# Mutating an antibody against a Spirochaetales glutaredoxin

The target is a glutaredoxin family protein from a Spirochaetales bacterium, and the sequence used here may be just one domain of it.

Target sequence: MIDRAYFDRSGATEGDPKVYLYALSDCEHCRAGMAYLDAHRIPYRYVYVDQLPPEVRINFKKEVGRRFYRNLLFPMLELPNGELLFGFEEPIWREKLDLPSL

The binder is an antibody Fv, made of a heavy and a light variable domain.

Starting sequences: VH: QVQLQQSGAELVRPGTSVKVSCKASGYTFTDYAIEWIKQRPGQGLEWIGVIIPENGLKNYNEKFRVKATLTADKSSSTAYMQLSSLTSDDSAVYFCARFDFDYWGQGTLVTVSA VL: DIVMTQAAPSVPVTPGESVSISCRSSKSLLEADGDNELFWFLQRPGQSPQVLIYRALVRDSGVPDRFSGSGSGTAFTLRISRVEAEDVGVYYCMQLLQSPPTFGSGTRLEIK

Structure prediction before any mutation:
Amino acid sequence: MIDRAYFDRSGATEGDPKVYLYALSDCEHCRAGMAYLDAHRIPYRYVYVDQLPPEVRINFKKEVGRRFYRNLLFPMLELPNGELLFGFEEPIWREKLDLPSL
Amino acid sequence: QVQLQQSGAELVRPGTSVKVSCKASGYTFTDYAIEWIKQRPGQGLEWIGVIIPENGLKNYNEKFRVKATLTADKSSSTAYMQLSSLTSDDSAVYFCARFDFDYWGQGTLVTVSA
Amino acid sequence: DIVMTQAAPSVPVTPGESVSISCRSSKSLLEADGDNELFWFLQRPGQSPQVLIYRALVRDSGVPDRFSGSGSGTAFTLRISRVEAEDVGVYYCMQLLQSPPTFGSGTRLEIK
């Protein structure tokens, strides 16, 4: 996965990050995912993958393809156990983060 | 050192089958998919398909879907490609490669001769 | 299928000079993350192909910096500066944007 030093941005909630978000700088679904985490007061850090050095991004793609057998689908959310969620889908994020409905 | 060692050259008759092996060493075999590529003499490269050794999932170029069968044996760290109903068009060098094409086997020459 | 076109079947070069090899795709290879899914390979005589450039721009480990890739979308270039005798072989571009991966027809580099 990507070196934690590249996650130089934080969500609205202070504290040690519970999760790590992979985003694109111009991405509506990514903004929706961030808004969801902020609304539930989940501390997180995030990175704009499209702004990474190309070799860093390419190595990340190789690792995701190798480990998860999937192409990237933004946003992606890395959970504490190392599981990676592909795309923002509220029911899936709610279940995996153990959050209440609505 | 990552290495993909392929089986030796094959001289076979039309209508028969052949099985080419690709033995991996120097890395964890189940961590990488194995790609298969065909090269006819003096011609370019054609992708045949891919197999994921961990779970046996595979994806074929439609051109080769009936011709080729990909398998993998985790206990021996070896991938296999079987070519069926051989014709002269199947005469080629066949390569295995690791995802994402960073290491290649040395190639296996298959010659189909009447 | 995406068609990959290498218009020049061969390119002669004098050792020490530079050469460029062109590749075009029938469809844009640019992803939303900014990468082009275009790879360059060298196949030396009697050998298997070896990767030179990942995703248009990034050299594989151990590849000399006299090899460089450029281009985006549908047009790509591999540049080789200070060509050496060991650079003789056939250069292939390949797209990995969609299945099946497809290769260009190759460009043979010949040293005079």

The site is largely helical, taking in Asp50, Glu55, Arg57, Ile58, Lys61, Lys62, Gly65 and Arg66, with Leu24, Tyr69, Asn71, Leu72 and Phe74 in loops. Target residues carry no prefix, while antibody residues are marked H: or L: and numbered sequentially along each chain, not by an antibody scheme.

All structures and effects here come from computer predictions, not measurements. Each design mutates the baseline, meaning the best design so far, and is compared with it.

1. Q: What happens with H:aspartate 31 to threonine, H:phenylalanine 99 to leucine and L:tyrosine 54 to arginine?

A: The design ranks lower than the starting antibody. In CDR-H1, H:Asp31 forms a salt bridge with Arg66, whereas threonine only grazes Arg66 and Tyr69. In CDR-H3, H:Phe99 rests on Lys62 and Gly65, and the smaller leucine keeps only Gly65. Framework position L:54 skims Ile58 either way. H:Thr30 gains a backbone hydrogen bond to Tyr69 and L:Glu31 a salt bridge to Lys61, but these apparently do not make up for the losses.

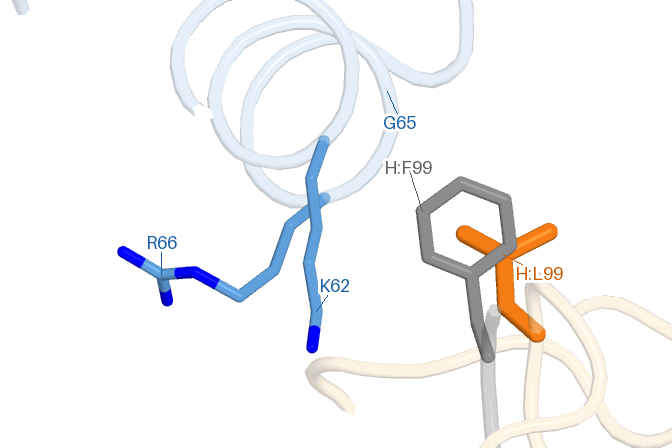
H:phenylalanine 99 to leucine, with the old side chain in gray, the new one in orange and target residues Lys62, Gly65 and Arg66 in blue. In every panel, a dashed line is a polar contact in that particular model; the description keeps to bonds found in a majority of the models.

2. Q: How about L:tyrosine 54 to tryptophan with L:leucine 96 to lysine?

A: This pair is predicted to boost binding and becomes the baseline. Where tyrosine only brushes Ile58, L:Trp54 lies against Lys62, and a broad aromatic ring suits the long hydrocarbon stem of a lysine. In CDR-L3, position L:96 goes from no stable contact to a faint one with Asn71. The gain comes despite losing the salt bridge from H:Asp102 to Lys62. Tryptophan looks the likelier cause, though the two mutations are not separated.

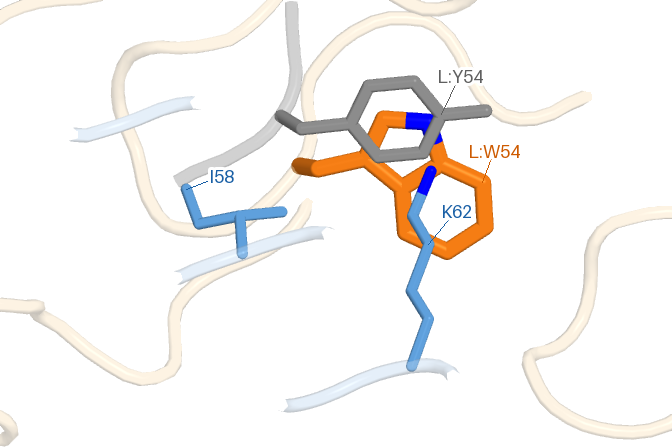
L:tyrosine 54 to tryptophan, near target Ile58 and Lys62.

3. Q: What follows from H:phenylalanine 99 to proline and H:aspartate 100 to arginine?

A: The design ranks far lower and is dropped. In the current baseline, H:Phe99 covers Gly65 and Arg66, while H:Asp100 lightly touches Lys62. The mutant cannot be placed reliably on the target, so there are no new contacts to read. Proline may distort this short CDR-H3, and arginine brings positive charge toward an already positive helix.

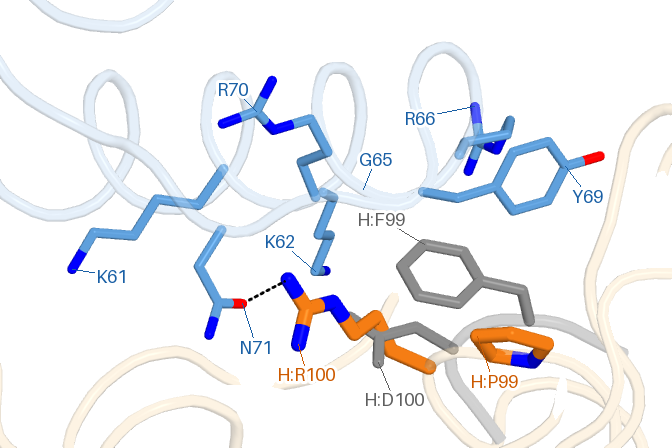
H:phenylalanine 99 to proline and H:aspartate 100 to arginine, with target Lys61, Lys62, Gly65, Arg66, Tyr69, Arg70 and Asn71.

4. Q: What does H:aspartate 31 to asparagine do by itself?

A: The ranking is essentially unchanged, so the baseline stays. The starting salt bridge from H:Asp31 to Arg66 has already faded to a glancing contact in this baseline, and asparagine makes the same light touch. That probably explains why removing the charge costs so little.

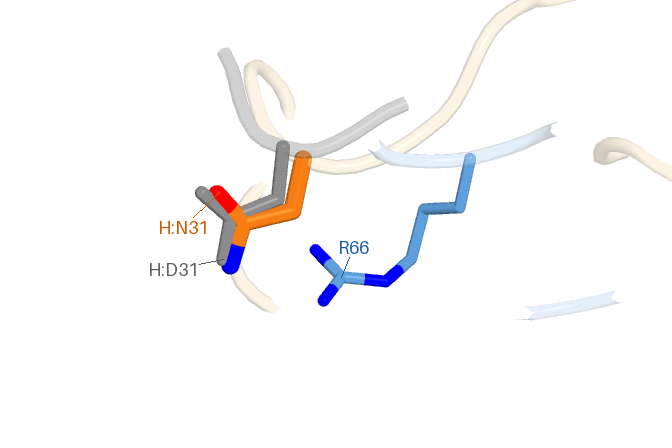
H:aspartate 31 to asparagine, beside target Arg66.

5. Q: What is the effect of L:aspartate 33 to serine with L:aspartate 35 to tryptophan?

A: These mutations are expected to hurt badly and are not kept. Both CDR-L1 aspartates sit against Arg57. L:Asp33 adds a backbone hydrogen bond to it and a salt bridge to Lys61, while L:Asp35 forms salt bridges with both. No trustworthy complex emerges for the mutant. A plausible reason is that two positive target residues lose their acidic partners, though tryptophan's bulk could also matter.

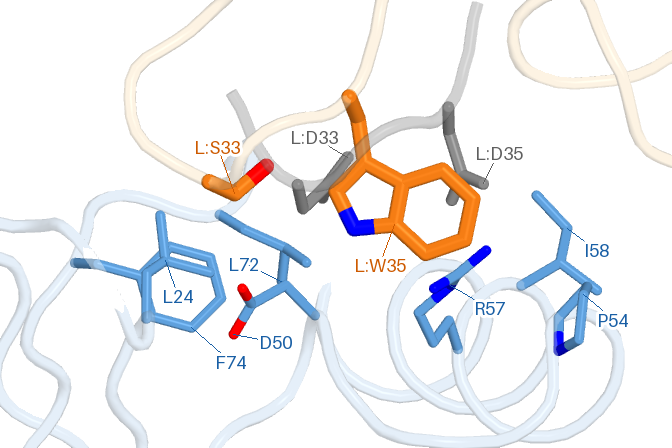
L:aspartate 33 to serine and L:aspartate 35 to tryptophan, with target Leu24, Asp50, Pro54, Arg57, Ile58, Leu72 and Phe74.

6. Q: How does H:tyrosine 32 to aspartate fare alongside L:aspartate 33 to tyrosine?

A: Predicted binding is greatly diminished, and the baseline holds. H:Tyr32 in CDR-H1 normally leans on Arg66, and L:Asp33 engages Arg57 and Lys61. With the residue types exchanged, the binding orientation becomes uncertain. Aspartate might pair with an arginine, but it lacks a ring's packing surface, and tyrosine cannot replace a salt bridge. Either loss could be responsible.

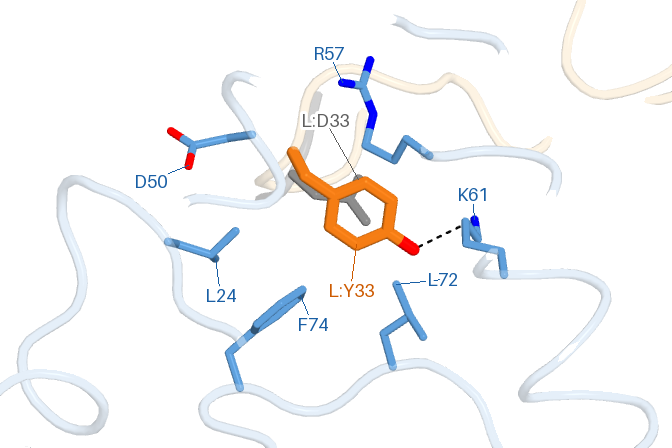
L:aspartate 33 to tyrosine, among target Leu24, Asp50, Arg57, Lys61, Leu72 and Phe74.

7. Q: What about H:glutamate 35 to threonine and H:phenylalanine 99 to histidine?

A: This design ranks lower and is set aside. Neither residue at H:35, in CDR-H1, makes a lasting target contact, and histidine lies on Gly65 and Arg66 just as phenylalanine does. The contacts therefore do not explain the drop. A smaller, more polar ring may pack less well, or the glutamate may support the surrounding loops.

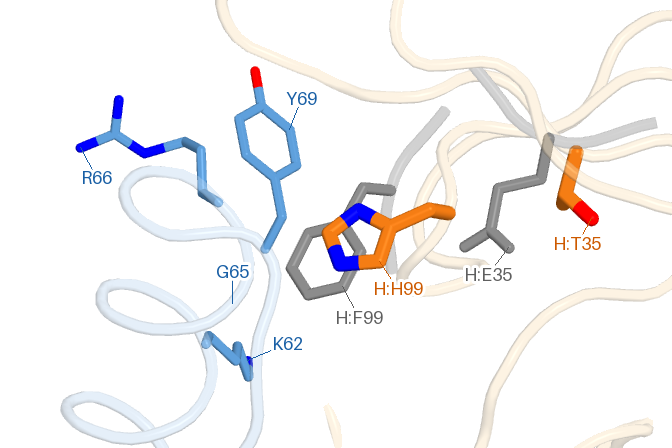
H:phenylalanine 99 to histidine and H:glutamate 35 to threonine, with target Lys62, Gly65, Arg66 and Tyr69.

8. Q: And H:phenylalanine 99 to glutamine alone?

A: It is expected to hurt, so phenylalanine stays. Glutamine makes a hydrogen bond to the backbone of Gly65 but gives up the packing against Gly65 and Arg66. Glycine has no side chain and leaves a flat patch on a helix, which a large nonpolar ring can cover. That cover seems worth more than one hydrogen bond, consistent with the leucine, proline and histidine designs.

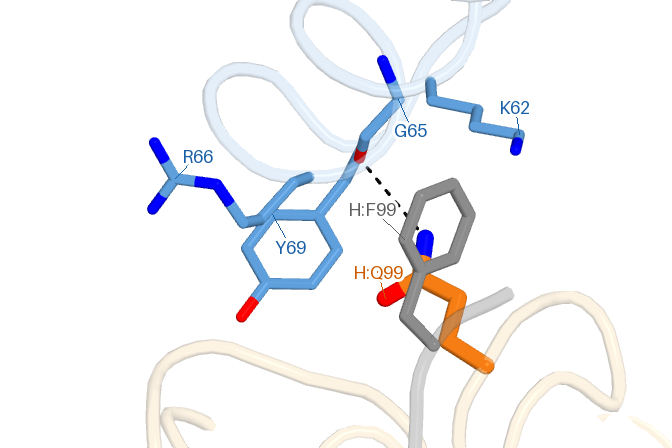
H:phenylalanine 99 to glutamine, facing target Lys62, Gly65, Arg66 and Tyr69.

9. Q: What comes of combining H:aspartate 31 to glycine, H:phenylalanine 99 to leucine and L:aspartate 35 to valine?

A: The trio ranks far below the baseline and is discarded. The prediction settles on no dependable arrangement. H:Asp31 has only a marginal contact with Arg66 to lose, so the stronger suspects are removing the ring over Gly65 and Arg66 and removing the salt bridges from L:Asp35 to Arg57 and Lys61.

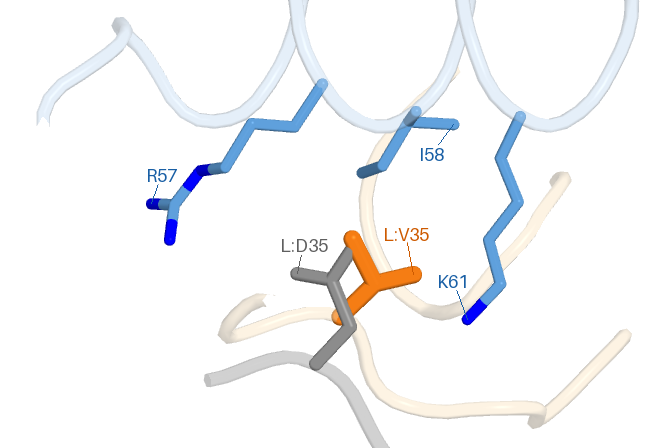
L:aspartate 35 to valine, near target Arg57, Ile58 and Lys61.

10. Q: Where do L:aspartate 35 to methionine and L:tryptophan 54 to valine lead?

A: Together they are predicted to diminish binding, and neither is carried forward. Methionine lies against Arg57 and Ile58 but cannot make the aspartate's two salt bridges. Valine contacts Ile58 in place of tryptophan's Lys62. Nearby, H:Phe99 picks up Lys62, and L:Asp33 shifts its packing from Arg57 to Lys61. Extra nonpolar contact with Ile58 appears to be poor compensation for the lost charge and ring.

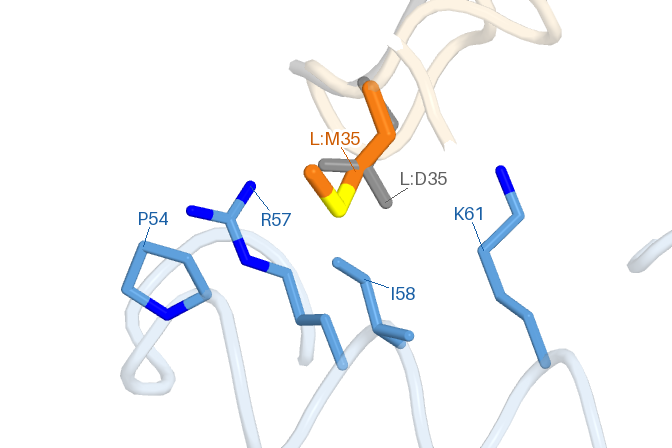
L:aspartate 35 to methionine, with target Pro54, Arg57, Ile58 and Lys61.

11. Q: What does L:lysine 96 to tyrosine change?

A: The design ranks about level with the baseline, which keeps its lysine. Tyrosine trades a faint contact with Asn71 for a hydrogen bond to Tyr69. The new bond may only repay the cost of taking polar groups out of water. This tolerance fits the idea that tryptophan matters more in design 2, without proving it.

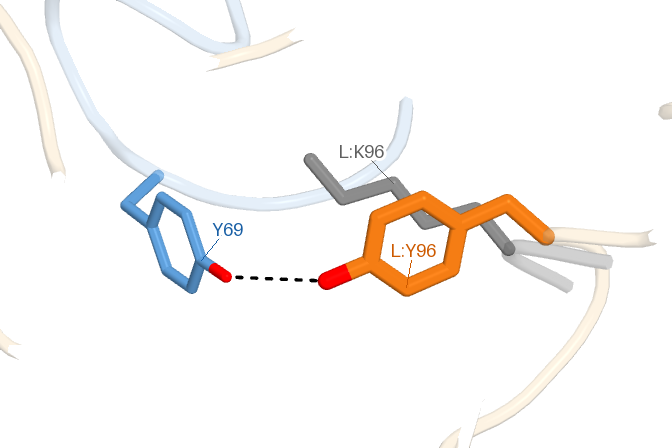
L:lysine 96 to tyrosine, next to target Tyr69.

12. Q: How do L:aspartate 33 to valine and L:leucine 97 to isoleucine perform?

A: They rank lower and are left behind. Valine nestles among Leu24, Val49, Asp50, Arg57 and Phe74, but the salt bridge to Lys61 and the backbone hydrogen bond to Arg57 disappear. In CDR-L3, isoleucine loses leucine's slight contact with Asn71. Although the mutations are not separated, the result suggests that touching more residues does not replace a well-placed charge.

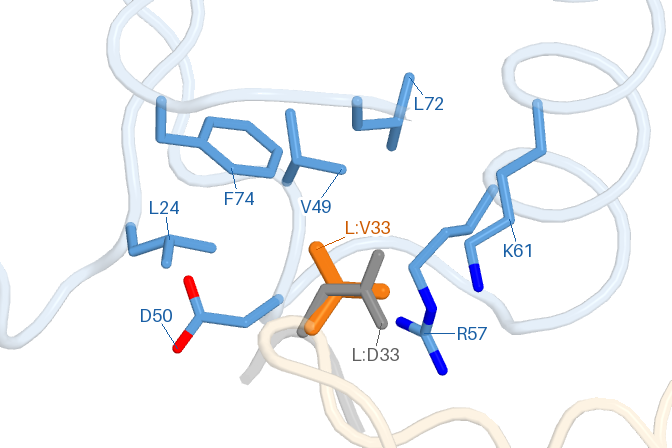
L:aspartate 33 to valine, with target Leu24, Val49, Asp50, Arg57, Lys61, Leu72 and Phe74.

13. Q: What is the result of H:isoleucine 52 to leucine?

A: This mutation is expected to help, and it joins the baseline. Both side chains press on Tyr69 from CDR-H2, so the contacts alone do not reveal why. Leucine is the same size but branches farther from the backbone, which may let it fit the ring more snugly.

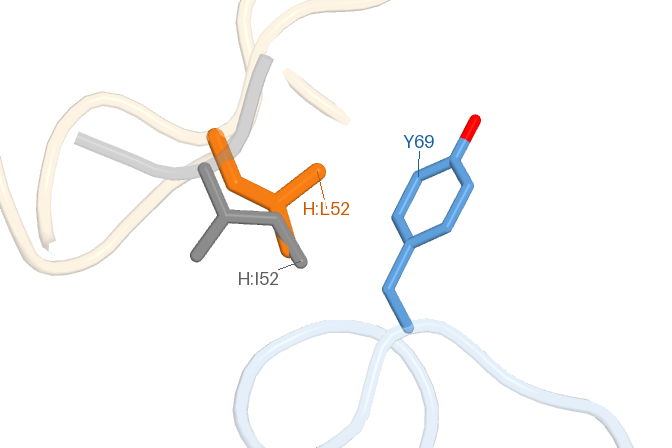
H:isoleucine 52 to leucine, against target Tyr69.

14. Q: What happens with H:alanine 33 to proline?

A: Predicted binding stays about the same, and the mutation is not adopted here. Alanine in CDR-H1 contacts Tyr69, while proline reaches Arg66 too. H:Asp31 also gains a backbone hydrogen bond to Arg66, and H:Phe99 extends to Lys62. Why these additions bring no clear gain is not apparent.

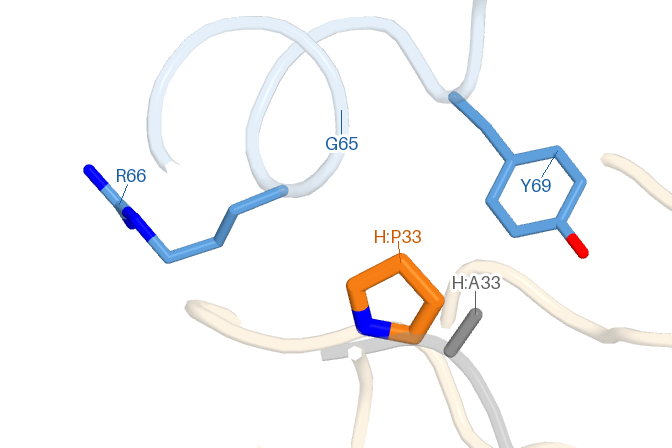
H:alanine 33 to proline, with target Gly65, Arg66 and Tyr69.

15. Q: What about H:aspartate 31 to asparagine, H:alanine 33 to proline and L:glutamate 37 to glycine together?

A: The combination ranks higher and becomes the baseline. H:Asn31 turns a glancing contact with Arg66 into a backbone hydrogen bond, and H:Pro33 again spans Arg66 and Tyr69. In CDR-L1, glycine gives up the salt bridge from L:Glu37 to Lys61 and makes no stable contact. H:Phe99 adds Lys62, and L:Asp33 adds Asp50. Each heavy-chain mutation is neutral when tried alone, so the gain may come from the glycine or from the combination. Lys61 still has other acidic partners, and removing one may ease crowding of negative charge.

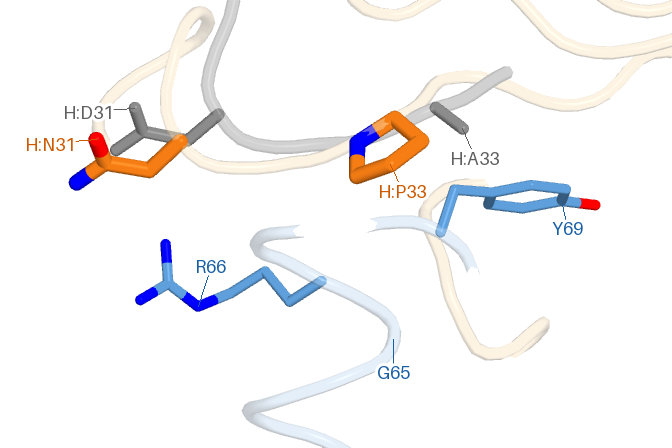
H:alanine 33 to proline and H:aspartate 31 to asparagine, with target Gly65, Arg66 and Tyr69.

Design 15 is the best overall and ranks far higher than the start, with a confidently predicted interface. It carries H:Asn31, H:Pro33, H:Leu52, L:Gly37, L:Trp54 and L:Lys96.

Final sequences: VH: QVQLQQSGAELVRPGTSVKVSCKASGYTFTNYPIEWIKQRPGQGLEWIGVILPENGLKNYNEKFRVKATLTADKSSSTAYMQLSSLTSDDSAVYFCARFDFDYWGQGTLVTVSA VL: DIVMTQAAPSVPVTPGESVSISCRSSKSLLEADGDNGLFWFLQRPGQSPQVLIWRALVRDSGVPDRFSGSGSGTAFTLRISRVEAEDVGVYYCMQKLQSPPTFGSGTRLEIK

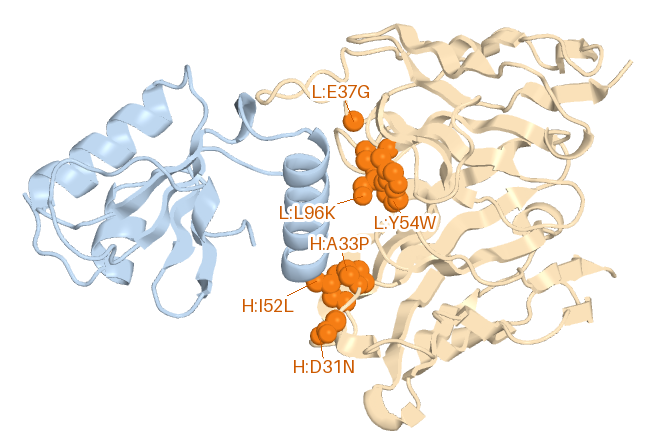
The whole final complex, with the target in pale blue, the antibody in pale orange and side chains that differ from the start as orange spheres.

So what does this target want? At Arg57 and Lys61, the predictions favor acidic partners, chiefly L:Asp33 and L:Asp35, with L:Glu31 also bridging to Lys61. Every design replacing either aspartate ranks lower, although each carries other mutations too. Not every salt bridge is needed, since those from H:Asp31, H:Asp102 and L:Glu37 are all absent at the end.

From Lys62 to Arg66, the predictions favor broad rings: H:Phe99 over Gly65 and its neighbors, L:Trp54 on Lys62 and H:Tyr32 on Arg66. Tyr69 suits compact nonpolar side chains, especially H:Leu52, joined in the final model by H:Pro33, H:Val50 and a hydrogen bond from H:Glu35. Position L:96 accepts lysine or tyrosine, and H:31 aspartate or asparagine.

The changes to avoid, on these predictions, are shrinking the ring at H:99 or making it polar, and trading the CDR-L1 aspartates for uncharged side chains, even ones that touch more of the target.